# Side-chain swaps in a minibinder against a carboxypeptidase regulatory-like domain

The target is a carboxypeptidase regulatory-like domain-containing protein from Bacteroidota.

Target sequence: MKKLLILPFVLLLMTAVDSQAQIFNTSLTLTVRDDLGNTIEGATVQLFETEADYLAETNMVIDGVTDKKGVVKFKKLEAKSFYVIARKDDLDNSGGGEQIGQLEEGKFNKATVIIQ

Starting binder sequence: STEAIYREIYDLIEQLIEEGYLPVDGGEPSSAEVIARVLLGASDSELDEVMEDAADDEDIVKLLYLIKAYKRLQQ

Predicted structure:
Amino acid sequence: MKKLLILPFVLLLMTAVDSQAQIFNTSLTLTVRDDLGNTIEGATVQLFETEADYLAETNMVIDGVTDKKGVVKFKKLEAKSFYVIARKDDLDNSGGGEQIGQLEEGKFNKATVIIQ
Amino acid sequence: STEAIYREIYDLIEQLIEEGYLPVDGGEPSSAEVIARVLLGASDSELDEVMEDAADDEDIVKLLYLIKAYKRLQQ
């Protein structure tokens, strides 16, 4: 009975949402600031899964550029920690704030990275 | 009108799927219809919790306001 497989699948989706606010994909909104607290437009931001990839700048998960509010948004992320490189001109985040902590699954996660 | 609000909910969900905020599974009923039904069945406290979490995401906040408005019109 092929229709039985479709029905349980739909019910599973519905019950998962009822138990928690996990209908949404895992996302990260990242703000880039300088050491005076100003938001930085046009900063490049790269995410890496491992320290080795971050140090080698290889196997980047995703990248983006901060908007006029100094913000970049990443969607469909795994609920784990990431390493980040943020750069604008000669400024970068080396020496501070290279790792974003464990993301919460199905949440609109927020982080700030300082470049200097 | 309630039909206009529902259409706006549906269209916004489709937009959010395309932007990567909401999942797609390709089945039937459509992902947007399934998501709309789930959100309409959520309690006000569950919706408020998501609104607080997504306060900086204006389209998410808009979606949840439309869901709450539609629920009130159906009562």

All structures and outcomes here come from computed predictions rather than laboratory measurements.

## 1. G20Y and Y21W

The first variant makes the swaps G20Y and Y21W in a binder loop. Both original residues hydrogen-bond through their backbones to target N25, and Y21 also rests against target K75 and F108. The predicted call is much worse.

No reliable bound arrangement emerges. The loop may not accommodate the larger rings, though neither swap is isolated. The starting design remains the parent sequence, on which the next variant is built.

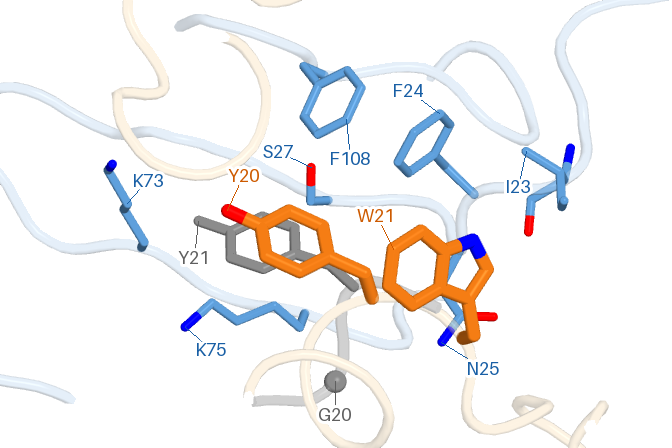
G20Y and Y21W, with old side chains in gray, new ones in orange, and target residues including N25, K75 and F108 in blue. The close-ups each come from a single predicted structure, whose polar contacts are dashed; only those that persist from model to model count as bonds in the text.

## 2. Y21D

Y21D alone replaces the binder ring that lies against target K75 and F108 with a short acid. The change is predicted to help binding.

D21 keeps the backbone hydrogen bond with target N25 and forms salt bridges with target K73 and K75. These lysines probably reward a negative charge more than an aromatic surface. Nearby, binder V50 reaches target F108, while binder D53 loses its hydrogen bond to that residue. Y21D enters the parent sequence.

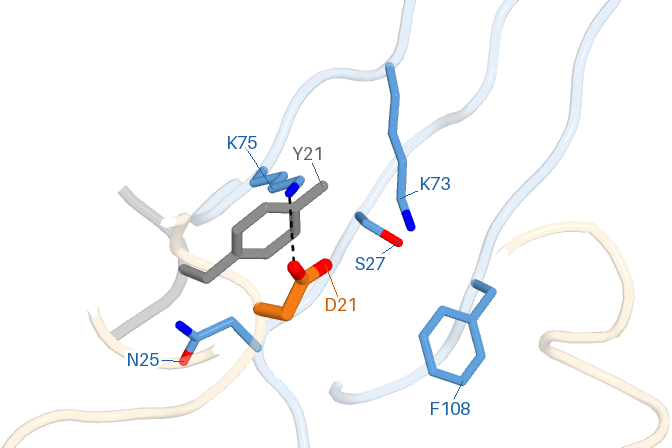
Y21D beside target N25, K73, K75 and F108.

## 3. G20W, L22T and V50F

This variant combines G20W, L22T and V50F. Binder G20 bonds to target N25, L22 lies against target I23 and F24, and V50, in helix 3, meets target F24 and F108. For predicted binding, the combination is strongly detrimental.

The binder cannot be placed with confidence. Crowding at binder positions 20 and 50, or lost hydrophobic surface at 22, could each be responsible. All three swaps are dropped.

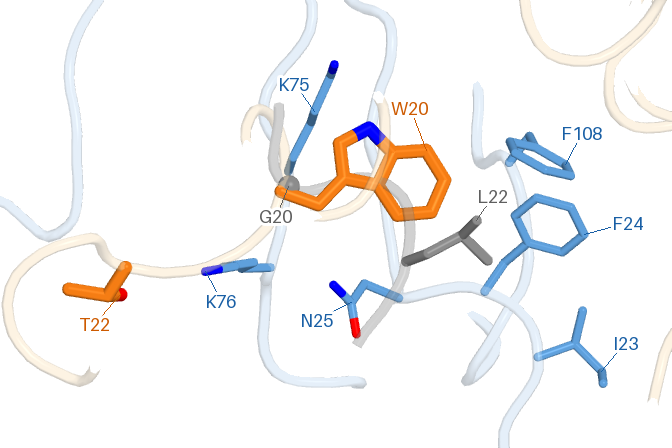
G20W and L22T near target I23, F24, N25 and F108.

## 4. L22F

L22F enlarges the binder loop leucine that touches target I23 and F24. In modelled binding, the result is a loss relative to the parent sequence.

F22 keeps the same partners, and binder P23 gains contact with target F24 and N25. However, binder D21 loses its salt bridge to target K73, and binder V50 parts from target F108. The ring seems to fit only by disturbing its neighbours, and leucine stays.

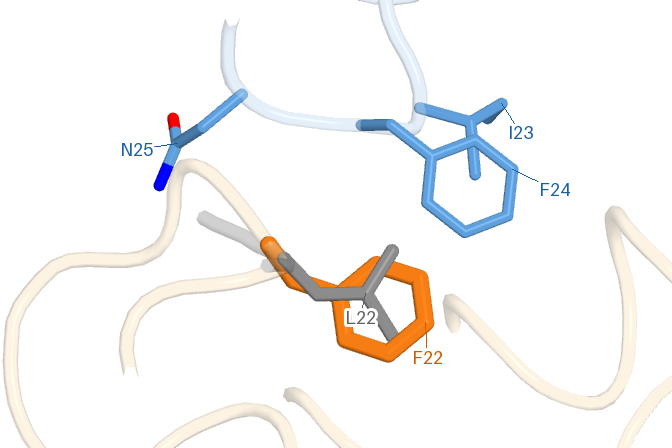
L22F with target I23, F24 and N25.

## 5. D21N, V38I and D53L

D21N neutralizes the binder acid paired with target K73 and K75. V38I enlarges a helix 2 contact with target I23, and D53L replaces a helix 3 residue touching target F108 and K110. The computed verdict is far worse.

No dependable complex is obtained. Loss of the salt bridges is a plausible cause, but it cannot be separated from the other changes. The parent sequence is unchanged.

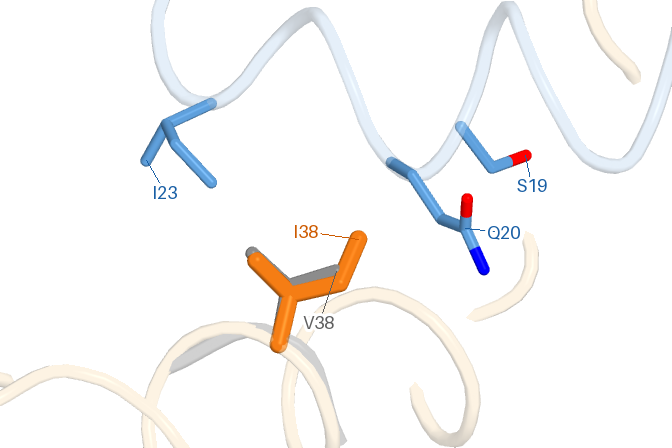
V38I near target S19, Q20 and I23.

## 6. D21E and D25L

D21E lengthens the binder acid facing target K73 and K75, while D25L replaces a loop residue with no persistent target partner. The pair is predicted to hurt binding severely.

E21 reproduces the interactions of D21, and L25 finds no lasting partner, so the contacts do not explain the loss. Neither swap is kept.

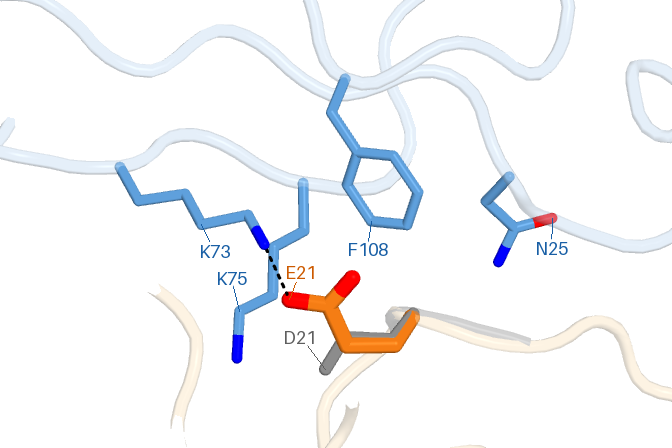
D21E alongside target N25, K73, K75 and F108.

## 7. R37A

R37A trims an arginine in binder helix 2 that does not consistently touch the target. For modelled binding, the swap is neutral.

A37 is equally uninvolved, suggesting that the interface needs neither length nor charge here. The parent sequence retains R37.

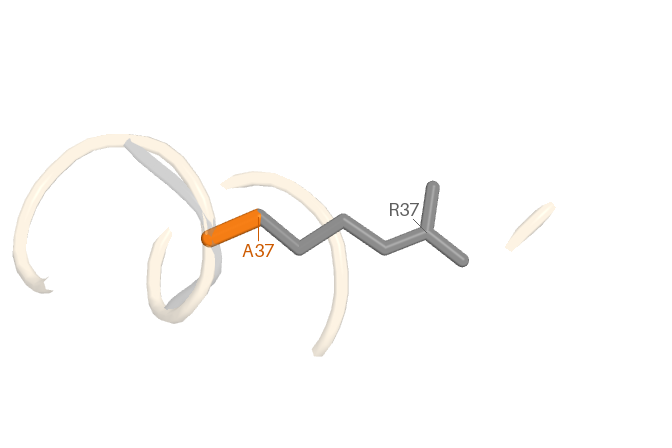
R37A, with no target residue near enough to be drawn.

## 8. E28D

E28D shortens a binder loop acid that has no stable contact with the target. Predicted binding comes out about level with the parent sequence.

The binder shifts on the target, but D28 still has no regular partner, which probably explains the tolerance. E28 stays.

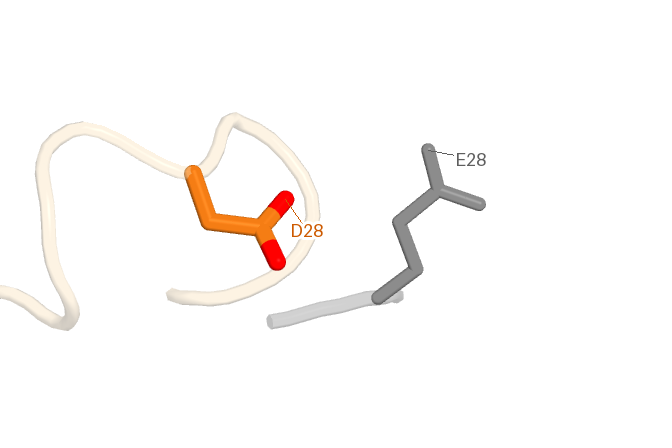
E28D, with no target residue within drawing range.

## 9. L39F

L39F places a ring in binder helix 2, where leucine only grazes target I23. The prediction for this variant is much worse.

F39 presses against target I23 and F24, but the binder moves and its V50 loses target F108. The ring may act as a wedge, gaining local contact at the expense of the wider fit. The swap is discarded.

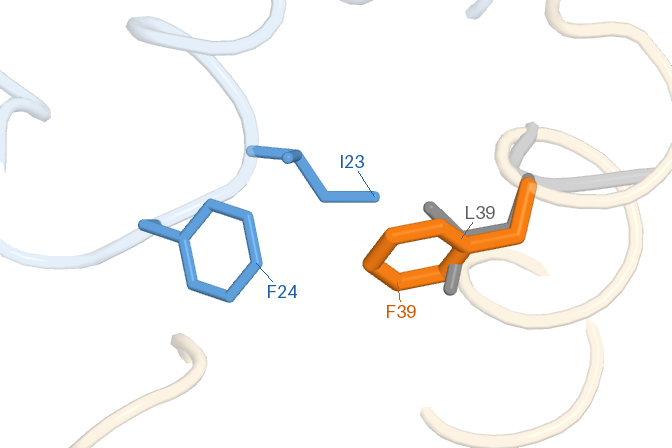
L39F next to target I23 and F24.

## 10. P23K and V38M

P23K replaces a binder loop proline that only brushes target Q22, I23 and N25, and V38M lengthens the helix 2 side chain touching target I23. Together they are expected to help binding.

K23 lies along target residues A21 to N25, hydrogen-bonds to the A21 backbone and forms a salt bridge with target E105. It also pairs backbone to backbone with target I23, perhaps because lysine has the amide hydrogen that proline lacks. M38 covers target Q22 as well as I23. Most new contacts belong to K23, but neither swap is tested alone. Both are carried forward.

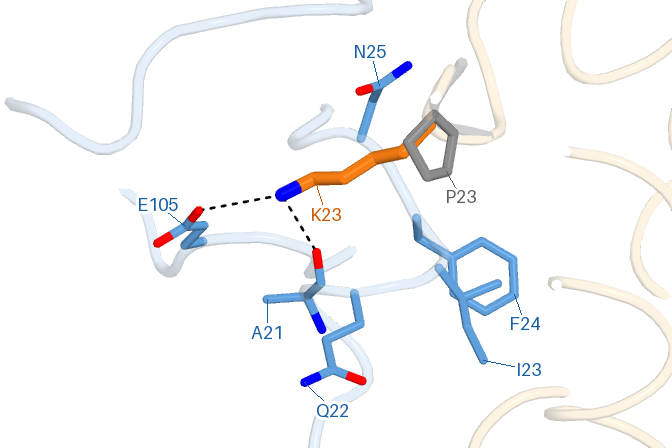
P23K with target A21, Q22, I23, F24, N25 and E105.

## 11. E19D and D57E

E19D shortens a binder helix 1 residue whose backbone bonds to target K75. D57E lengthens a loop acid paired with target K73. The computed result is a gain in binding over the parent sequence.

Both interactions persist, and E57 also touches target F108, plausibly thanks to its extra methylene. Binder D53 gains hydrogen bonds to target Q20 and the F108 backbone while giving up its bond to target K110. The swaps join the parent sequence together, their separate shares unknown.

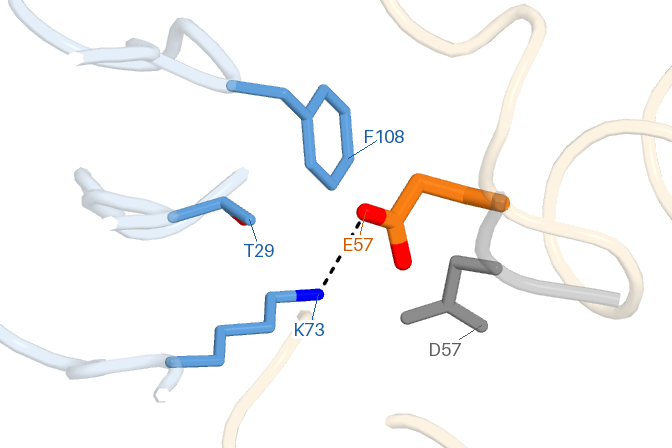
D57E near target T29, K73 and F108.

## 12. L22N

L22N puts a polar amide in place of the binder leucine lying against target I23 and F24. The modelled call is far worse.

N22 keeps target F24 and the backbone bond to target N25, but loses I23. An amide probably suits this nonpolar patch poorly. Taken with L22F, this suggests that both hydrophobicity and shape matter. L22 is retained.

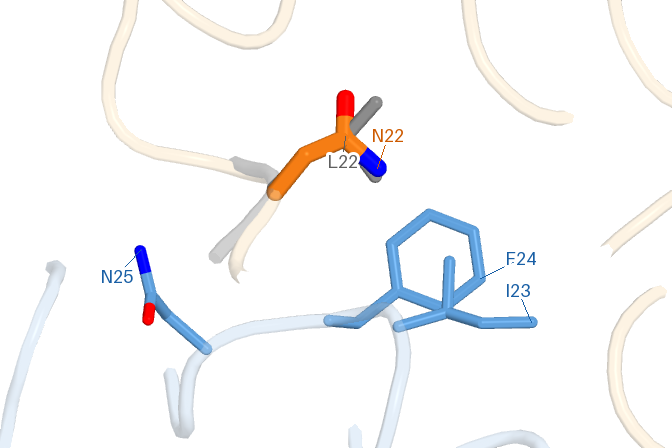
L22N beside target I23, F24 and N25.

## 13. E57W

E57W introduces a large aromatic group where the binder's glutamate pairs with target K73 and touches F108. The change is predicted to be neutral for binding.

W57 gives up the salt bridge and spreads over target S27, K73, K75 and F108, while binder D53 loses its hydrogen bonds to target Q20 and F108. Broader packing may offset the lost polar interactions. The parent sequence keeps E57.

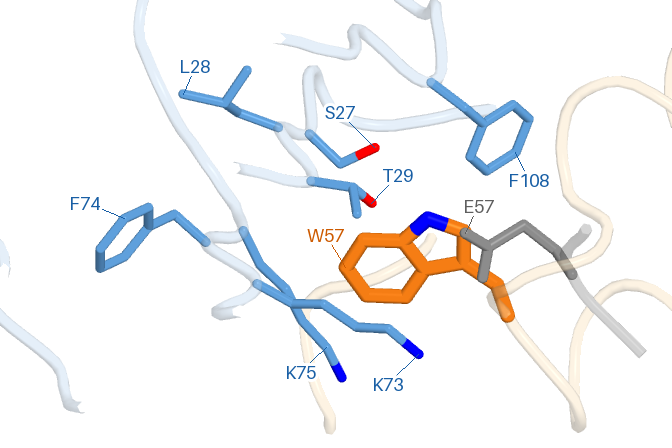
E57W among target residues including S27, K73, K75 and F108.

## 14. V50I, D53N and I60V

This variant makes the conservative swaps V50I, D53N and I60V. In binder helix 3, V50 touches target Q20 and F24, and D53 engages target Q20, K107 and F108. In helix 4, I60 meets target F24 and F108. For predicted binding, the set is beneficial.

Each new residue keeps its predecessor's partners, and binder D56 gains a salt bridge with target K110. Redistributed bulk around target F24, or the removal of a charge near binder D56, may improve the fit, but no single swap can be credited. All three are adopted.

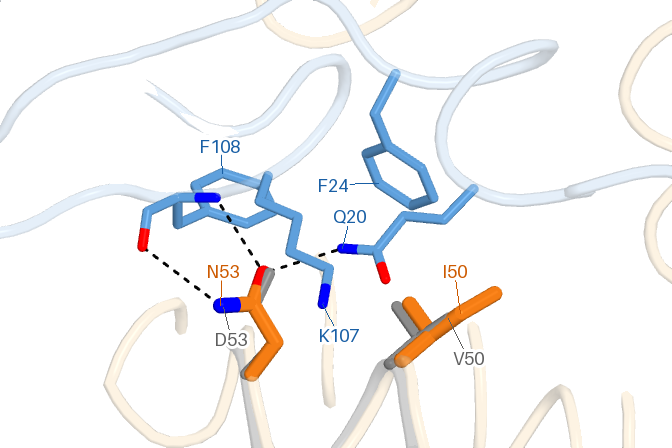
D53N and V50I with target Q20, F24, K107 and F108.

## 15. G20N, A42K and E57M

G20N, A42K and E57M all fall in binder loops. G20 bonds to target N25, A42 skims target S19, and E57 contacts target K73 and F108. Modelled binding shows a large loss against the parent sequence.

The binder finds no trustworthy placement. Since E57W is tolerated, losing that acid seems an insufficient explanation. The loop may depend on glycine's backbone freedom at position 20, although G20 is not changed alone. None of the swaps is kept.

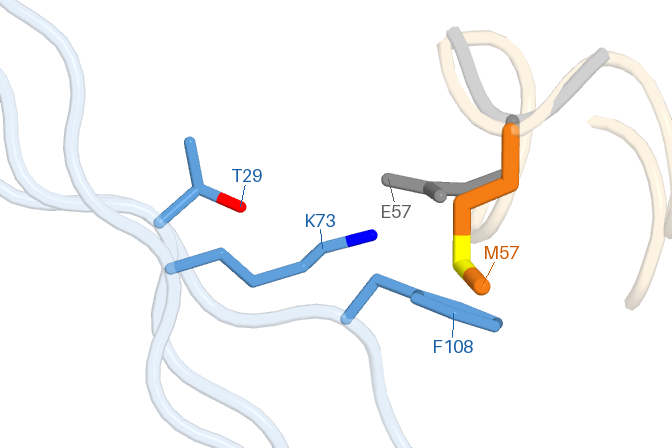
E57M near target T29, K73 and F108.

## 16. L39Y, I50L and D56E

The swaps are L39Y, I50L and D56E. In the parent sequence, L39 sits against target I23, I50 touches target Q20 and F24, and D56 pairs with target K110. The predicted verdict is much worse.

Y39 still meets target I23, but L50 loses target Q20, and E56 touches K110 without a salt bridge. Binder K23 also loses its bonds to target A21 and E105, and binder N53 its bond to Q20. A ring at binder position 39 is a reasonable suspect given L39F, though the other swaps may contribute. The variant is set aside.

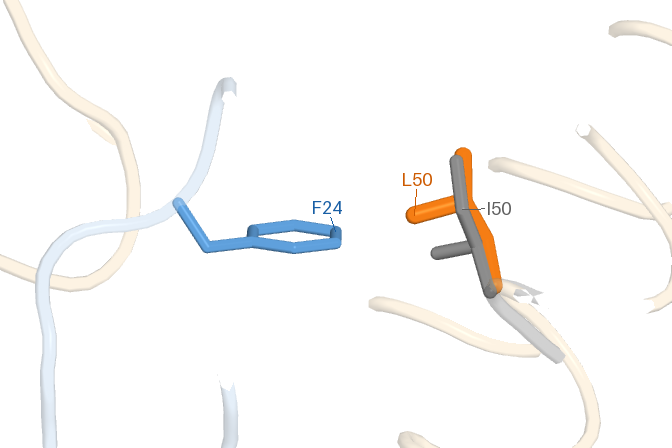
I50L next to target F24.

## 17. A54S and E57R

A54S adds a hydroxyl to a binder helix 3 alanine touching target F108, and E57R reverses the charge facing target K73. The changes are computed to hurt binding.

Both new residues touch target F108, but binder N53 no longer packs against it. R57 lacks the salt bridge and sits near the positive target K75, and binder E49 approaches the negative target D18. Repulsion is a likely factor, with the serine's part unresolved. The parent sequence stands.

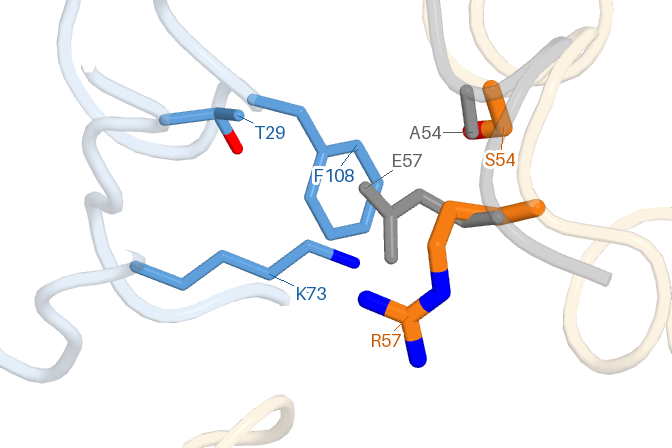
E57R and A54S with target T29, K73 and F108.

## 18. L22S and N53F

L22S shrinks the binder's contact with target I23 and F24, while N53F replaces the residue hydrogen-bonded to target Q20 and the F108 backbone. For expected binding, the pair is highly detrimental.

No convincing bound structure results. Serine probably shares the drawback of asparagine at binder position 22, and a phenylalanine side chain cannot make an amide's hydrogen bonds. Neither swap is carried forward.

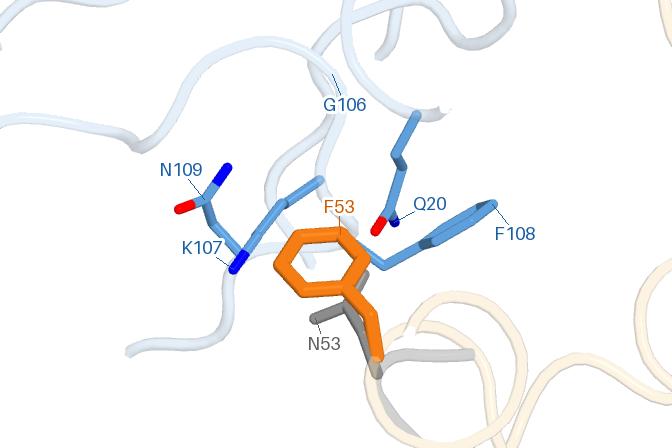
N53F near target Q20, K107 and F108.

## The resulting design and the target's preferences

The best design is variant 14, which carries E19D, Y21D, P23K, V38M, V50I, D53N, D57E and I60V. It is predicted to bind far better than the starting design, and its interface is modelled with confidence.

Final binder sequence: STEAIYREIYDLIEQLIEDGDLKVDGGEPSSAEVIARMLLGASDSELDEIMENAADEEDVVKLLYLIKAYKRLQQ

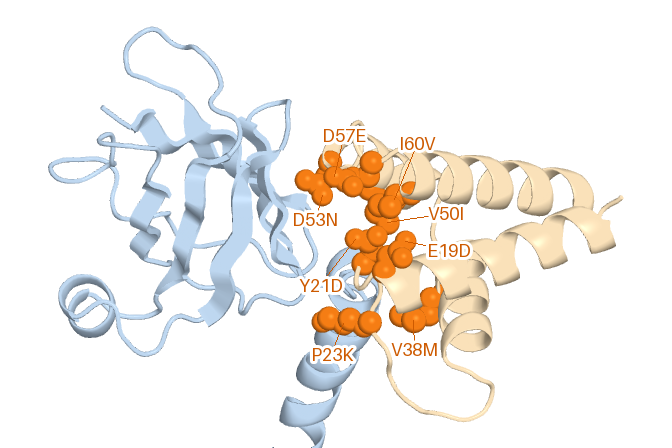
The final complex, with the target in pale blue, the binder in pale orange and side chains that differ from the start as orange spheres.

The predictions favor a binder loop at positions 20 to 23 whose backbone hydrogen-bonds to target I23 and N25. Its preferred residues are glycine at 20, aspartate at 21 facing target K75, leucine at 22 against target I23 and F24, and lysine at 23 reaching target E105. Single swaps support the choices at 21 and 22, whereas those at 20 and 23 rest on combined swaps.

They also favor non-aromatic hydrophobic side chains over target I23, F24 and F108, supplied by binder M38, L39, I50, A54 and V60. Around this patch, binder N53 hydrogen-bonds to target Q20 and the F108 backbone, and binder acids D56 and E57 pair with target K110 and K73, respectively. Tryptophan is tolerated at 57.

In the binder, the predictions argue against a polar or aromatic residue at 22 and a ring at 39. Less certainly, because the swaps come in combinations, they disfavor replacing G20, altering D21 or D25, and placing a positive charge at 57 beside the target's lysines.